The target is the bacterial Coenzyme Q-binding protein COQ10 START domain-containing protein.

Target sequence: MSAIPKVGWYTPATPNRSLPTHNAMPNVKTSVWINAPLDKVYAIARDNRSFPEFMEDVDSLEVTSETETTVVSDWVGRVPAFNLKVRWTQEDVWNHDTNTCTFTQVKGDYDKMVGSWQFTAEDDGTRFDSVLDYEYSVPGLGPLVGKVIYGLVVKNMEGVLGAIKKRAETQA

Starting antibody Fv, numbered sequentially along each chain: VH: QVQLQESGPGLVKPSQTLSLTCSFSGFSLSTDPVAVGWIRQPSGKGLEWLAHIFWDDEKAYNPSLKSRLTISKDTSKNQVSLKITSVTAADTAVYFCAHMDLLRLAIDYWGQGTLVTVSS VL: DIQMTQSTSSLSASVGDRVTITCRASQSTFASVNWYQQKPGKAVKLLIYYTDKLQSGVPSRFSGSGSGTDYTLTISSLQQEDFATYFCQQSLGYPLTFGQGTKLEIK

Here is the predicted structure of the unmutated complex.
């Protein structure tokens, strides 16, 4: 079963037609509606230096390069269940004409990591769509590691979207 | 607050199918990175893990019983069900429903358990 | 399968004693070992996860330690409410498995 979502950005096919997925590249999709104008939400989302404040399991984020459209940052995250550090360098490319951000791991501990954020005006507010495709394995750990990592990725994505929503709805 | 409560038939005849239901609250088995599972304890004996169902509908079964077990969920009712086919006296036990936090890999909340007796 | 062994099935102690309950895994579990308390008429309660992390709401007299194949639960000063059966459990691999339990009896 496949669903080809959203105008203006790539997402991999997924089903919910009852067929489980045990593929090597989990797909995490999150969407939230925000009661604030698109340009306000977009500006708040671009301020990524504060993201560790919302991500309990992120030890550090250091921006190493920044242009009007491109941000490169070094991340250190943590998987508490195994006391494991995960390190990566991420490139974010913002398209201000389509109100999108695409982000990829340039190097690091993920086998693959690519995702996107899309901001769309909807009713009197903004729809914020997030998609992440990743692949991560840890040699020597048991079969539950993938579930732990997936749960952490979901928690962190929901945390960031929720924080952006809260800021956008409560700041003047 | 996470809460789980088992319900079951109390008494089942040999060769029949045992059906158990777990009703839960305080978490989402569709969006939270958790699993709900079943553990049993025969009288005076240890704990035996039977099955888990994950939020993404993936399932895991104890291989020693896998051919007899079916776990399923109904997230609209906040329920998980377990069926065990072809029961014998060896299936007499207290059956627990339990929540597993996948960020900690721990079975952190348990129901009170329900006794099932398999007897003629 | 990873087998968890609690060699002591029953242990007697007095209030105020320091109690140690041991658990051995048949292979390394990479610290993915949890401890549970079971009292008659009560739900099973998680005490310790990931070898030495204390679950919220559990008294600080409970602690865990270990590595590789050898793990322990310690109660630093035994209280009346601590009589129960204690189980270790591994979460590294399926099937998830428990030790046989150690029943702690108060003298």
């Amino acid at each position: 079963m496949s669903a080809i979502p959203k105008v203006g950005w790539y997402t991999p096919a997924t089903p919910n037609r009852s067929l489980p997925t045990h593929n090597a590249m989990p797909n995490v999709k999150t969407s939230v509606w925000i009661n604030a104008p698109l340009d306000k939400v977009y500006a708040i989302a671009r301020d990524n230096r504060s993201f560790p404040e919302f991500m309990e399991d992120v030890d550090s984020l250091e921006v190493t390069s920044e242009t009007e459209t491109t941000v490169v940052s070094d991340w250190v995250g943590r998987v508490p269940a195994f006391n494991l550090k995960v390190r990566w360098t991420q490139e974010d490319v913002w398209n201000h004409d389509t109100n999108t951000c695409t982000f990829t791991q340039v190097k690091g501990d993920y086998d693959k990591m690519v995702g996107s954020w899309q901001f769309t005006a909807e009713d009197d507010g903004t729809r914020f769509d997030s998609v992440l495709d990743y692949e991560y394995s840890v040699p020597g750990l048991g079969p539950l590691v993938g579930k732990v990592i997936y749960g952490l990725v979901v928690k962190n994505m929901e945390g960031v979207l929720g924080a952006i929503k809260k800021r956008a709805e409560t700041q003047a | 607050q996470v809460q789980l409560q088992e319900s079951g038939p109390g008494l089942v005849k040999p060769s029949q199918t045992l059906s158990l239901t777990c009703s839960f609250s305080g978490f989402s088995l569709s969006t939270d990175p958790v699993a709900v599972g079943w553990i049993r304890q025969p009288s005076g004996k240890g704990l035996e893990w039977l099955a888990h169902i994950f939020w993404d509908d993936e399932k895991a079964y104890n291989p020693s019983l896998k051919s007899r077990l079916t776990i399923s969920k109904d997230t609209s009712k906040n329920q998980v069900s377990l069926k065990i086919t072809s029961v014998t006296a060896a299936d007499t036990a207290v059956y627990f429903c339990a929540h597993m936090d996948l960020l900690r890999l721990a079975i952190d909340y348990w129901g009170q358990g329900t006794l099932v007796t398999v007897s003629s | 399968d990873i087998q968890m062994t609690q060699s002591t099935s029953s242990l007697s102690a007095s209030v105020g004693d320091r109690v140690t309950i041991t658990c051995r895994a048949s292979q390394s579990t990479f610290a993915s070992v949890n401890w549970y308390q079971q009292k008659p008429g009560k739900a099973v309660k998680l005490l310790i996860y990931y070898t030495d992390k204390l679950q919220s709401g559990v008294p600080s007299r409970f602690s865990g330690s270990g590595s590789g194949t050898d793990y322990t639960l310690t109660i630093s000063s035994l209280q009346q409410e601590d009589f129960a059966t204690y189980f270790c459990q591994q979460s590294l691999g399926y099937p998830l498995t428990f030790g046989q339990g150690t029943k702690l009896e108060i003298k």

All structures and effects on binding described here are computational predictions, not measurements.

The first mutant carries light-chain F30R+S32T in CDR-L1, and the modelled interaction gets stronger. Light-chain R30 trades the phenylalanine's packing on target L141 for glancing contacts with that residue and the A81–L84 stretch, while light-chain T32, a methyl group larger than serine, settles against target F82. The pose shifts too, so neither swap can take sole credit. This mutant becomes the current lead.

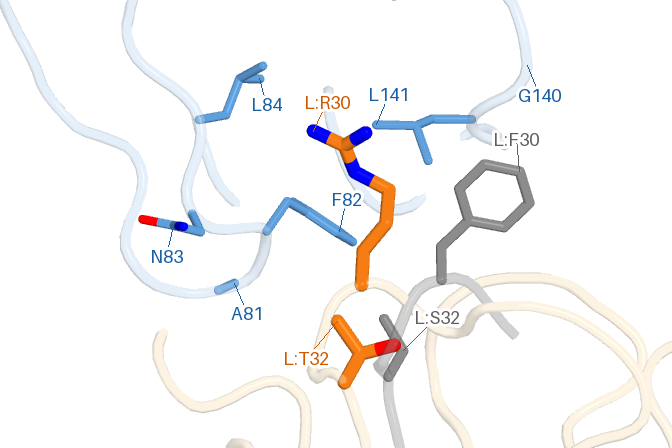
Light-chain F30R+S32T beside target A81–L84 and L141, with old side chains in gray, new ones in orange and target residues in blue. These views use one predicted model apiece and draw its polar contacts as dashes; the text follows the consensus of the predictions, so the two can differ.

Heavy-chain L105V + light-chain R30Y is computed to be unfavorable. In CDR-H3, L105 reaches target F82, L144 and V148, whereas the shorter valine loses F82. Light-chain Y30 only grazes target A81 and F82. Reduced hydrophobic coverage may explain the result, and neither swap is kept.

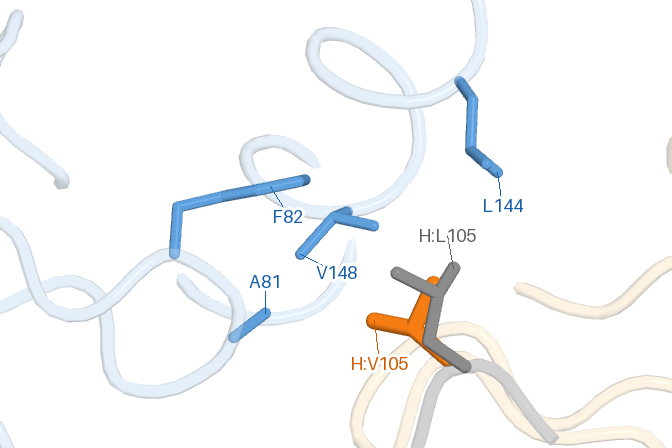
Heavy-chain L105V with target A81, F82, L144 and V148.

With heavy-chain P33F+E58D, the modelled interaction strengthens. In CDR-H1, proline meets only target G151, but phenylalanine also covers Y150 and V154. Glycine leaves an open patch on a helix, which plausibly suits a broad ring. In CDR-H2, the shorter D58 preserves the salt bridge to target K147 as the pose adjusts. Both swaps enter the current lead.

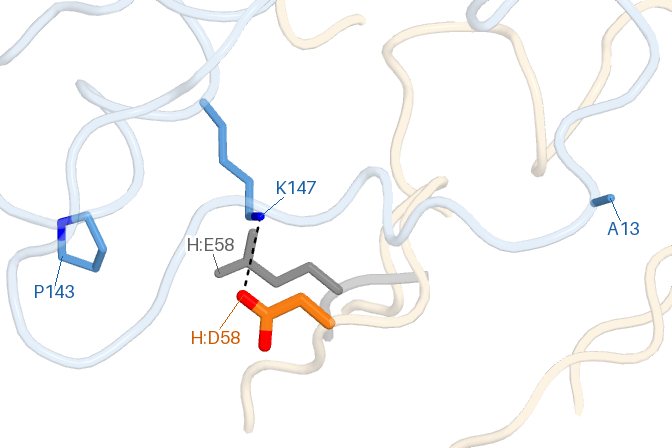
Heavy-chain E58D with target P143 and K147.

Light-chain T32S+L92S weakens the modelled interaction. Light-chain S32 gives up the threonine's contact with target F82. In CDR-L3, L92 lies against target F82 and L141, while its replacement merely brushes G142. Small polar side chains probably cover this greasy surface poorly, and the current lead stands.

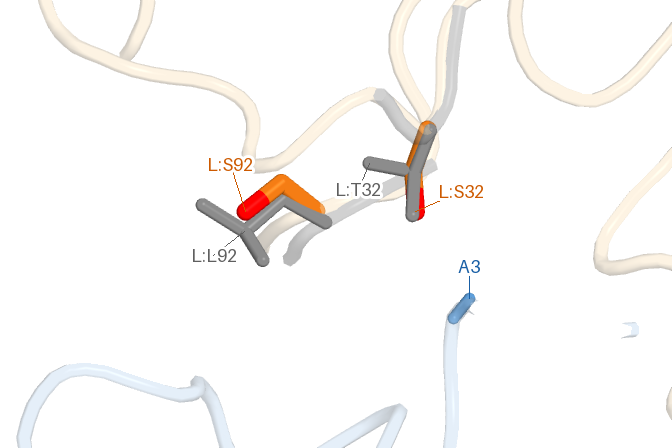
Light-chain T32S+L92S with target A3, the old binder superimposed on the new pose.

Light-chain R30Y+Y50V leaves the modelled interaction about the same. In the current lead, light-chain R30 rests on target L84 and L141, and tyrosine retains only L141. In CDR-L2, V50 keeps target A81 but loses P80. Either these contacts matter little or the swaps offset each other. The pair is not adopted.

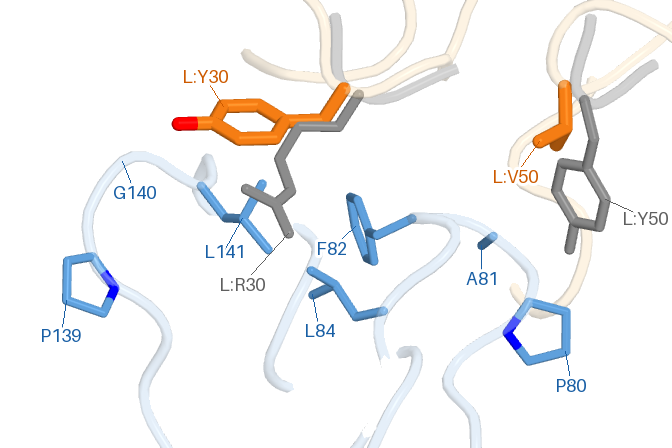
Light-chain R30Y+Y50V with target P80, A81, L84 and L141.

The combination heavy-chain L102F + light-chain R30K is computed to be unfavorable. The new CDR-H3 ring lies against target L144 and K147, where leucine made only faint contact with the helix. However, the pose moves, heavy-chain F54 leaves target L144, and light-chain K30 only skims target A81 and L141. These losses seem to outweigh the gain, so the current lead stays.

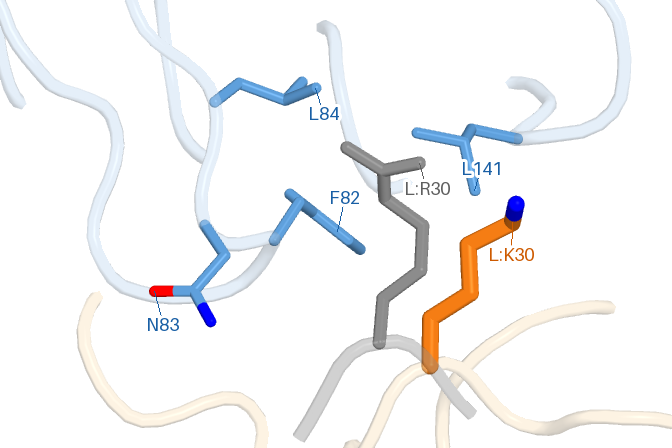
Light-chain R30K with target F82, N83, L84 and L141.

Heavy-chain D56T+D58N makes the modelled interaction much weaker and is discarded. Both CDR-H2 aspartates form salt bridges with target K147, and both replacements are neutral. Lost charge pairing is the likely cause, but the mutant cannot be placed reliably on the target, so its contacts are unknown.

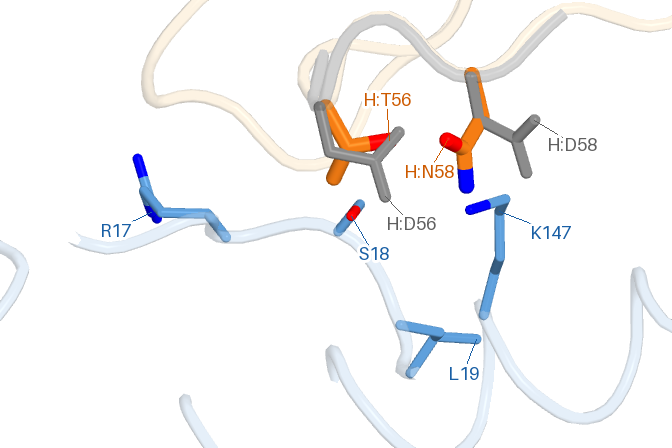
Heavy-chain D56T+D58N overlaid on the earlier design's pose, with target R17, S18, L19 and K147.

Heavy-chain F33A + light-chain R30Y is computed to be strongly unfavorable. Heavy-chain A33 still touches target G151 but no longer reaches Y150 or V154, and light-chain Y30 again lacks the contact with target L84. Since R30Y is tolerated alongside Y50V, suspicion falls on the missing heavy-chain ring, although that swap is not tested alone. The current lead is retained.

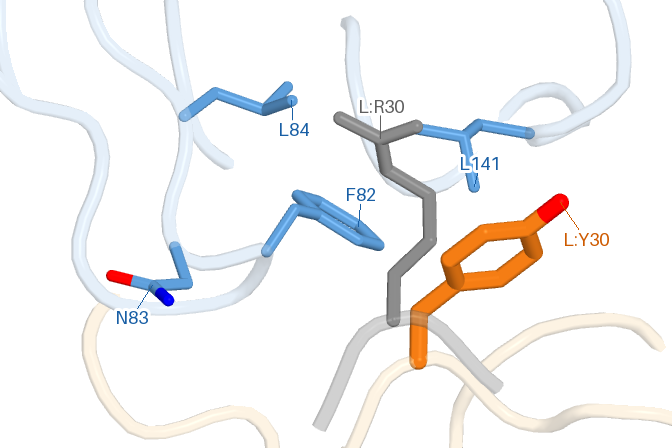
Light-chain R30Y with target F82, N83, L84 and L141.

With heavy-chain L103F + light-chain P95L, the modelled interaction gets much stronger. In CDR-H3, F103 keeps the contacts with target G151 and L152 and extends to K155, whose long aliphatic stem can support a ring. Elsewhere, heavy-chain T31, F33 and W55 engage target R17, while light-chain T32 and L92 release target F82. Light-chain position 95 in CDR-L3 has no lasting target contact before or after, but replacing a proline could reshape the loop, so either swap may contribute. Both pass into the current lead.

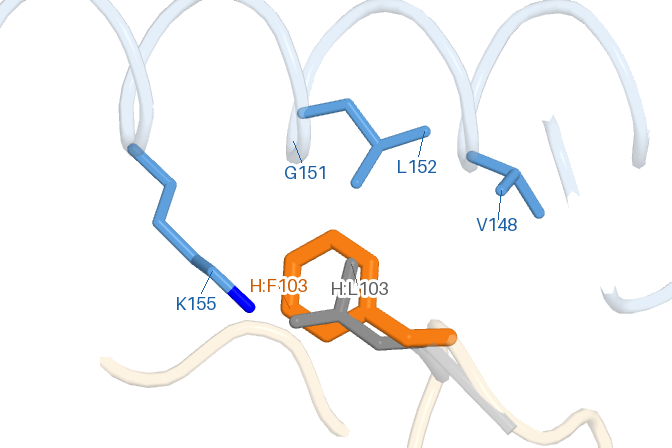
Heavy-chain L103F with target V148, G151, L152 and K155.

Heavy-chain D58E+L105F gives a weaker modelled interaction and is set aside. Glutamate maintains the salt bridge to target K147, and phenylalanine meets target A81, F82, L144 and V148, just as leucine does. Apart from heavy-chain W55 losing target Y150, the contacts offer little explanation.

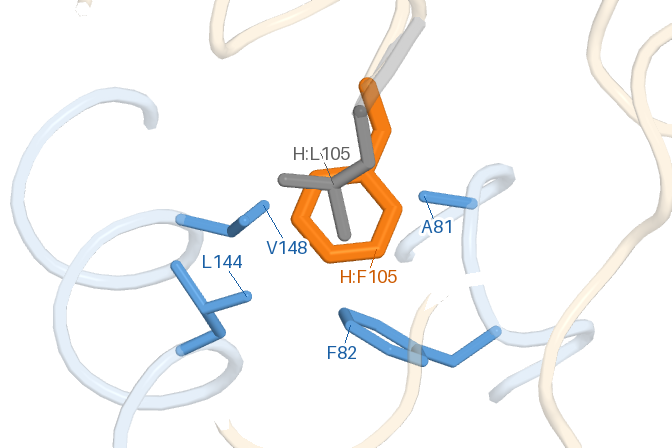
Heavy-chain L105F with target A81, F82, L144 and V148.

In CDR-H3, heavy-chain R104S+L105Y is computed to be unfavorable. Serine drops the arginine's marginal contact with target A81, and tyrosine fails to retain target V148. Light-chain contacts with target F82, N83 and L141 also disappear. A bulky ring with a polar tip may fit this hydrophobic site less well than leucine. Neither swap goes forward.

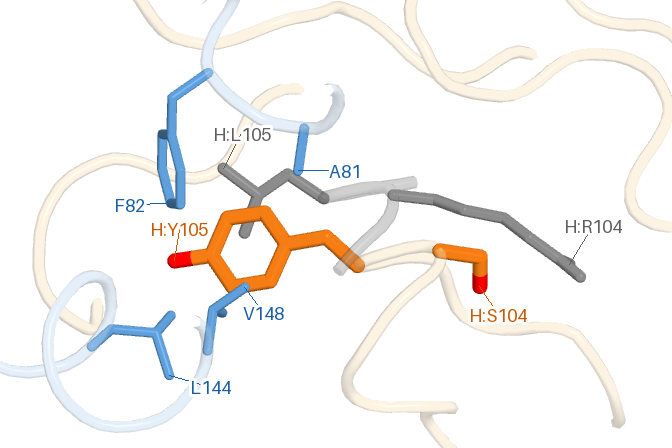
Heavy-chain R104S+L105Y with target A81, F82, L144 and V148.

For heavy-chain F103K + light-chain L92V, the modelled interaction gets weaker. The lysine abandons target G151, L152 and K155, perhaps because a positive charge is ill suited to a nonpolar patch beside another lysine. Light-chain V92 exchanges packing on target L141 for a backbone hydrogen bond to G142. In the altered pose, heavy-chain D32 gains a salt bridge to target K155, but heavy-chain T31 and F33 lose target R17. The current lead is unchanged.

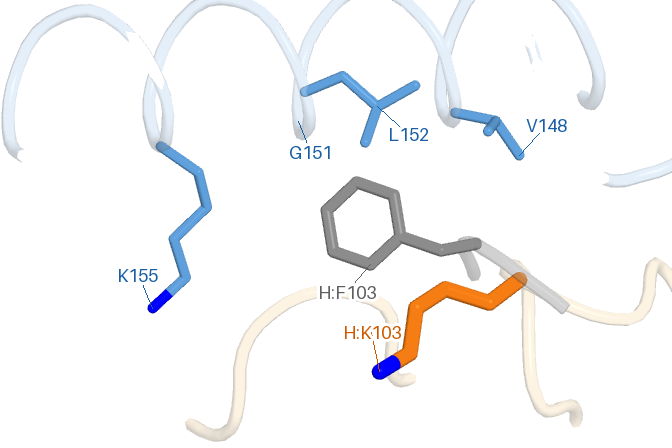
Heavy-chain F103K with target V148, G151, L152 and K155.

Heavy-chain T31M+D58S is computed to be highly unfavorable and is dropped. In CDR-H1, M31 loses the backbone hydrogen bond to target R17, and heavy-chain F33 and W55 also leave that residue as the pose changes. Heavy-chain S58 offers target K147 a hydrogen bond in place of a salt bridge. The decline plausibly reflects both the released loop and the missing charge.

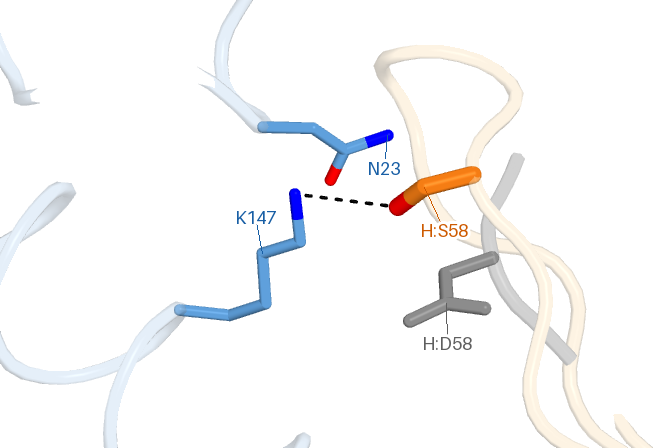
Heavy-chain D58S with target N23 and K147.

Light-chain L92S+Y94E greatly weakens the modelled interaction. In CDR-L3, Y94 spreads across target P143, L144 and K147, whereas glutamate hardly reaches G142 and P143 and forms no salt bridge with the lysine. Light-chain S92 makes a backbone hydrogen bond to target G142 but gives up L141, and heavy-chain contacts with target R17 are lost as well. Stripping nonpolar surface from this loop probably unsettles the wider pose, and the swaps are not kept.

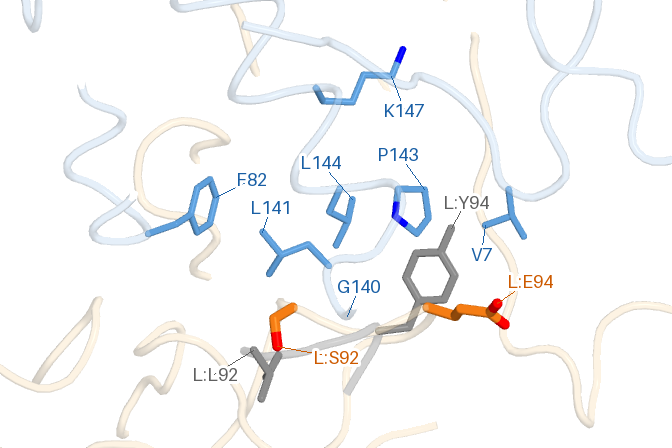
Light-chain L92S+Y94E with target F82, L141, P143, L144 and K147.

The best design overall combines heavy-chain P33F+E58D+L103F with light-chain F30R+S32T+P95L. Its modelled interaction is much stronger than that of the starting antibody, and its interface is predicted with confidence.

Final sequence: VH: QVQLQESGPGLVKPSQTLSLTCSFSGFSLSTDFVAVGWIRQPSGKGLEWLAHIFWDDDKAYNPSLKSRLTISKDTSKNQVSLKITSVTAADTAVYFCAHMDLFRLAIDYWGQGTLVTVSS VL: DIQMTQSTSSLSASVGDRVTITCRASQSTRATVNWYQQKPGKAVKLLIYYTDKLQSGVPSRFSGSGSGTDYTLTISSLQQEDFATYFCQQSLGYLLTFGQGTKLEIK

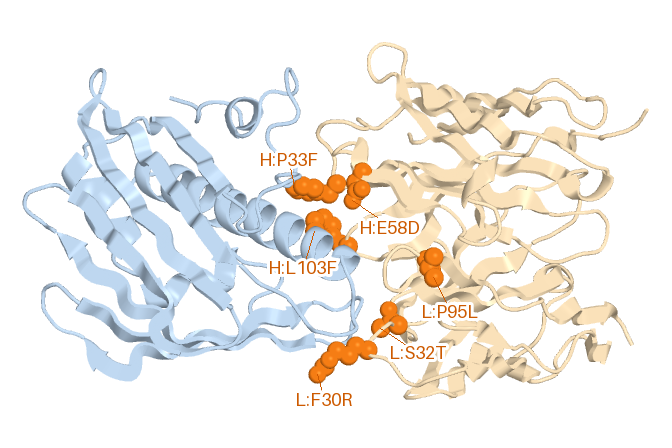
The whole final complex, with the target in pale blue, the binder in pale orange and side chains that differ from the start as orange spheres.

Against this target, the predictions favor a binder that covers the P143–K155 helix with nonpolar side chains and pairs its K147 with negative charge. That means phenylalanines at heavy-chain 33 and 103 around target G151, and aspartates at heavy-chain 56 and 58. The aromatic heavy-chain F54 and W55 and light-chain Y94 flank target K147, while heavy-chain T31, F33 and W55 hold target R17. Leucine is preferred at heavy-chain 105, between target F82 and the helix, and at light-chain 92, against target L141. Light-chain R30 and T32 suit the target's A81–L84 stretch, and light-chain L95 belongs to the favored set without a clear contact role.

Because the swaps come in pairs, these single-position preferences remain inferences. The predictions argue most strongly against neutralizing the CDR-H2 aspartates, shrinking heavy-chain F33, or placing small polar or acidic residues at light-chain 92 and 94. They also disfavor a lysine at heavy-chain 103 and either a smaller or an aromatic side chain at heavy-chain 105.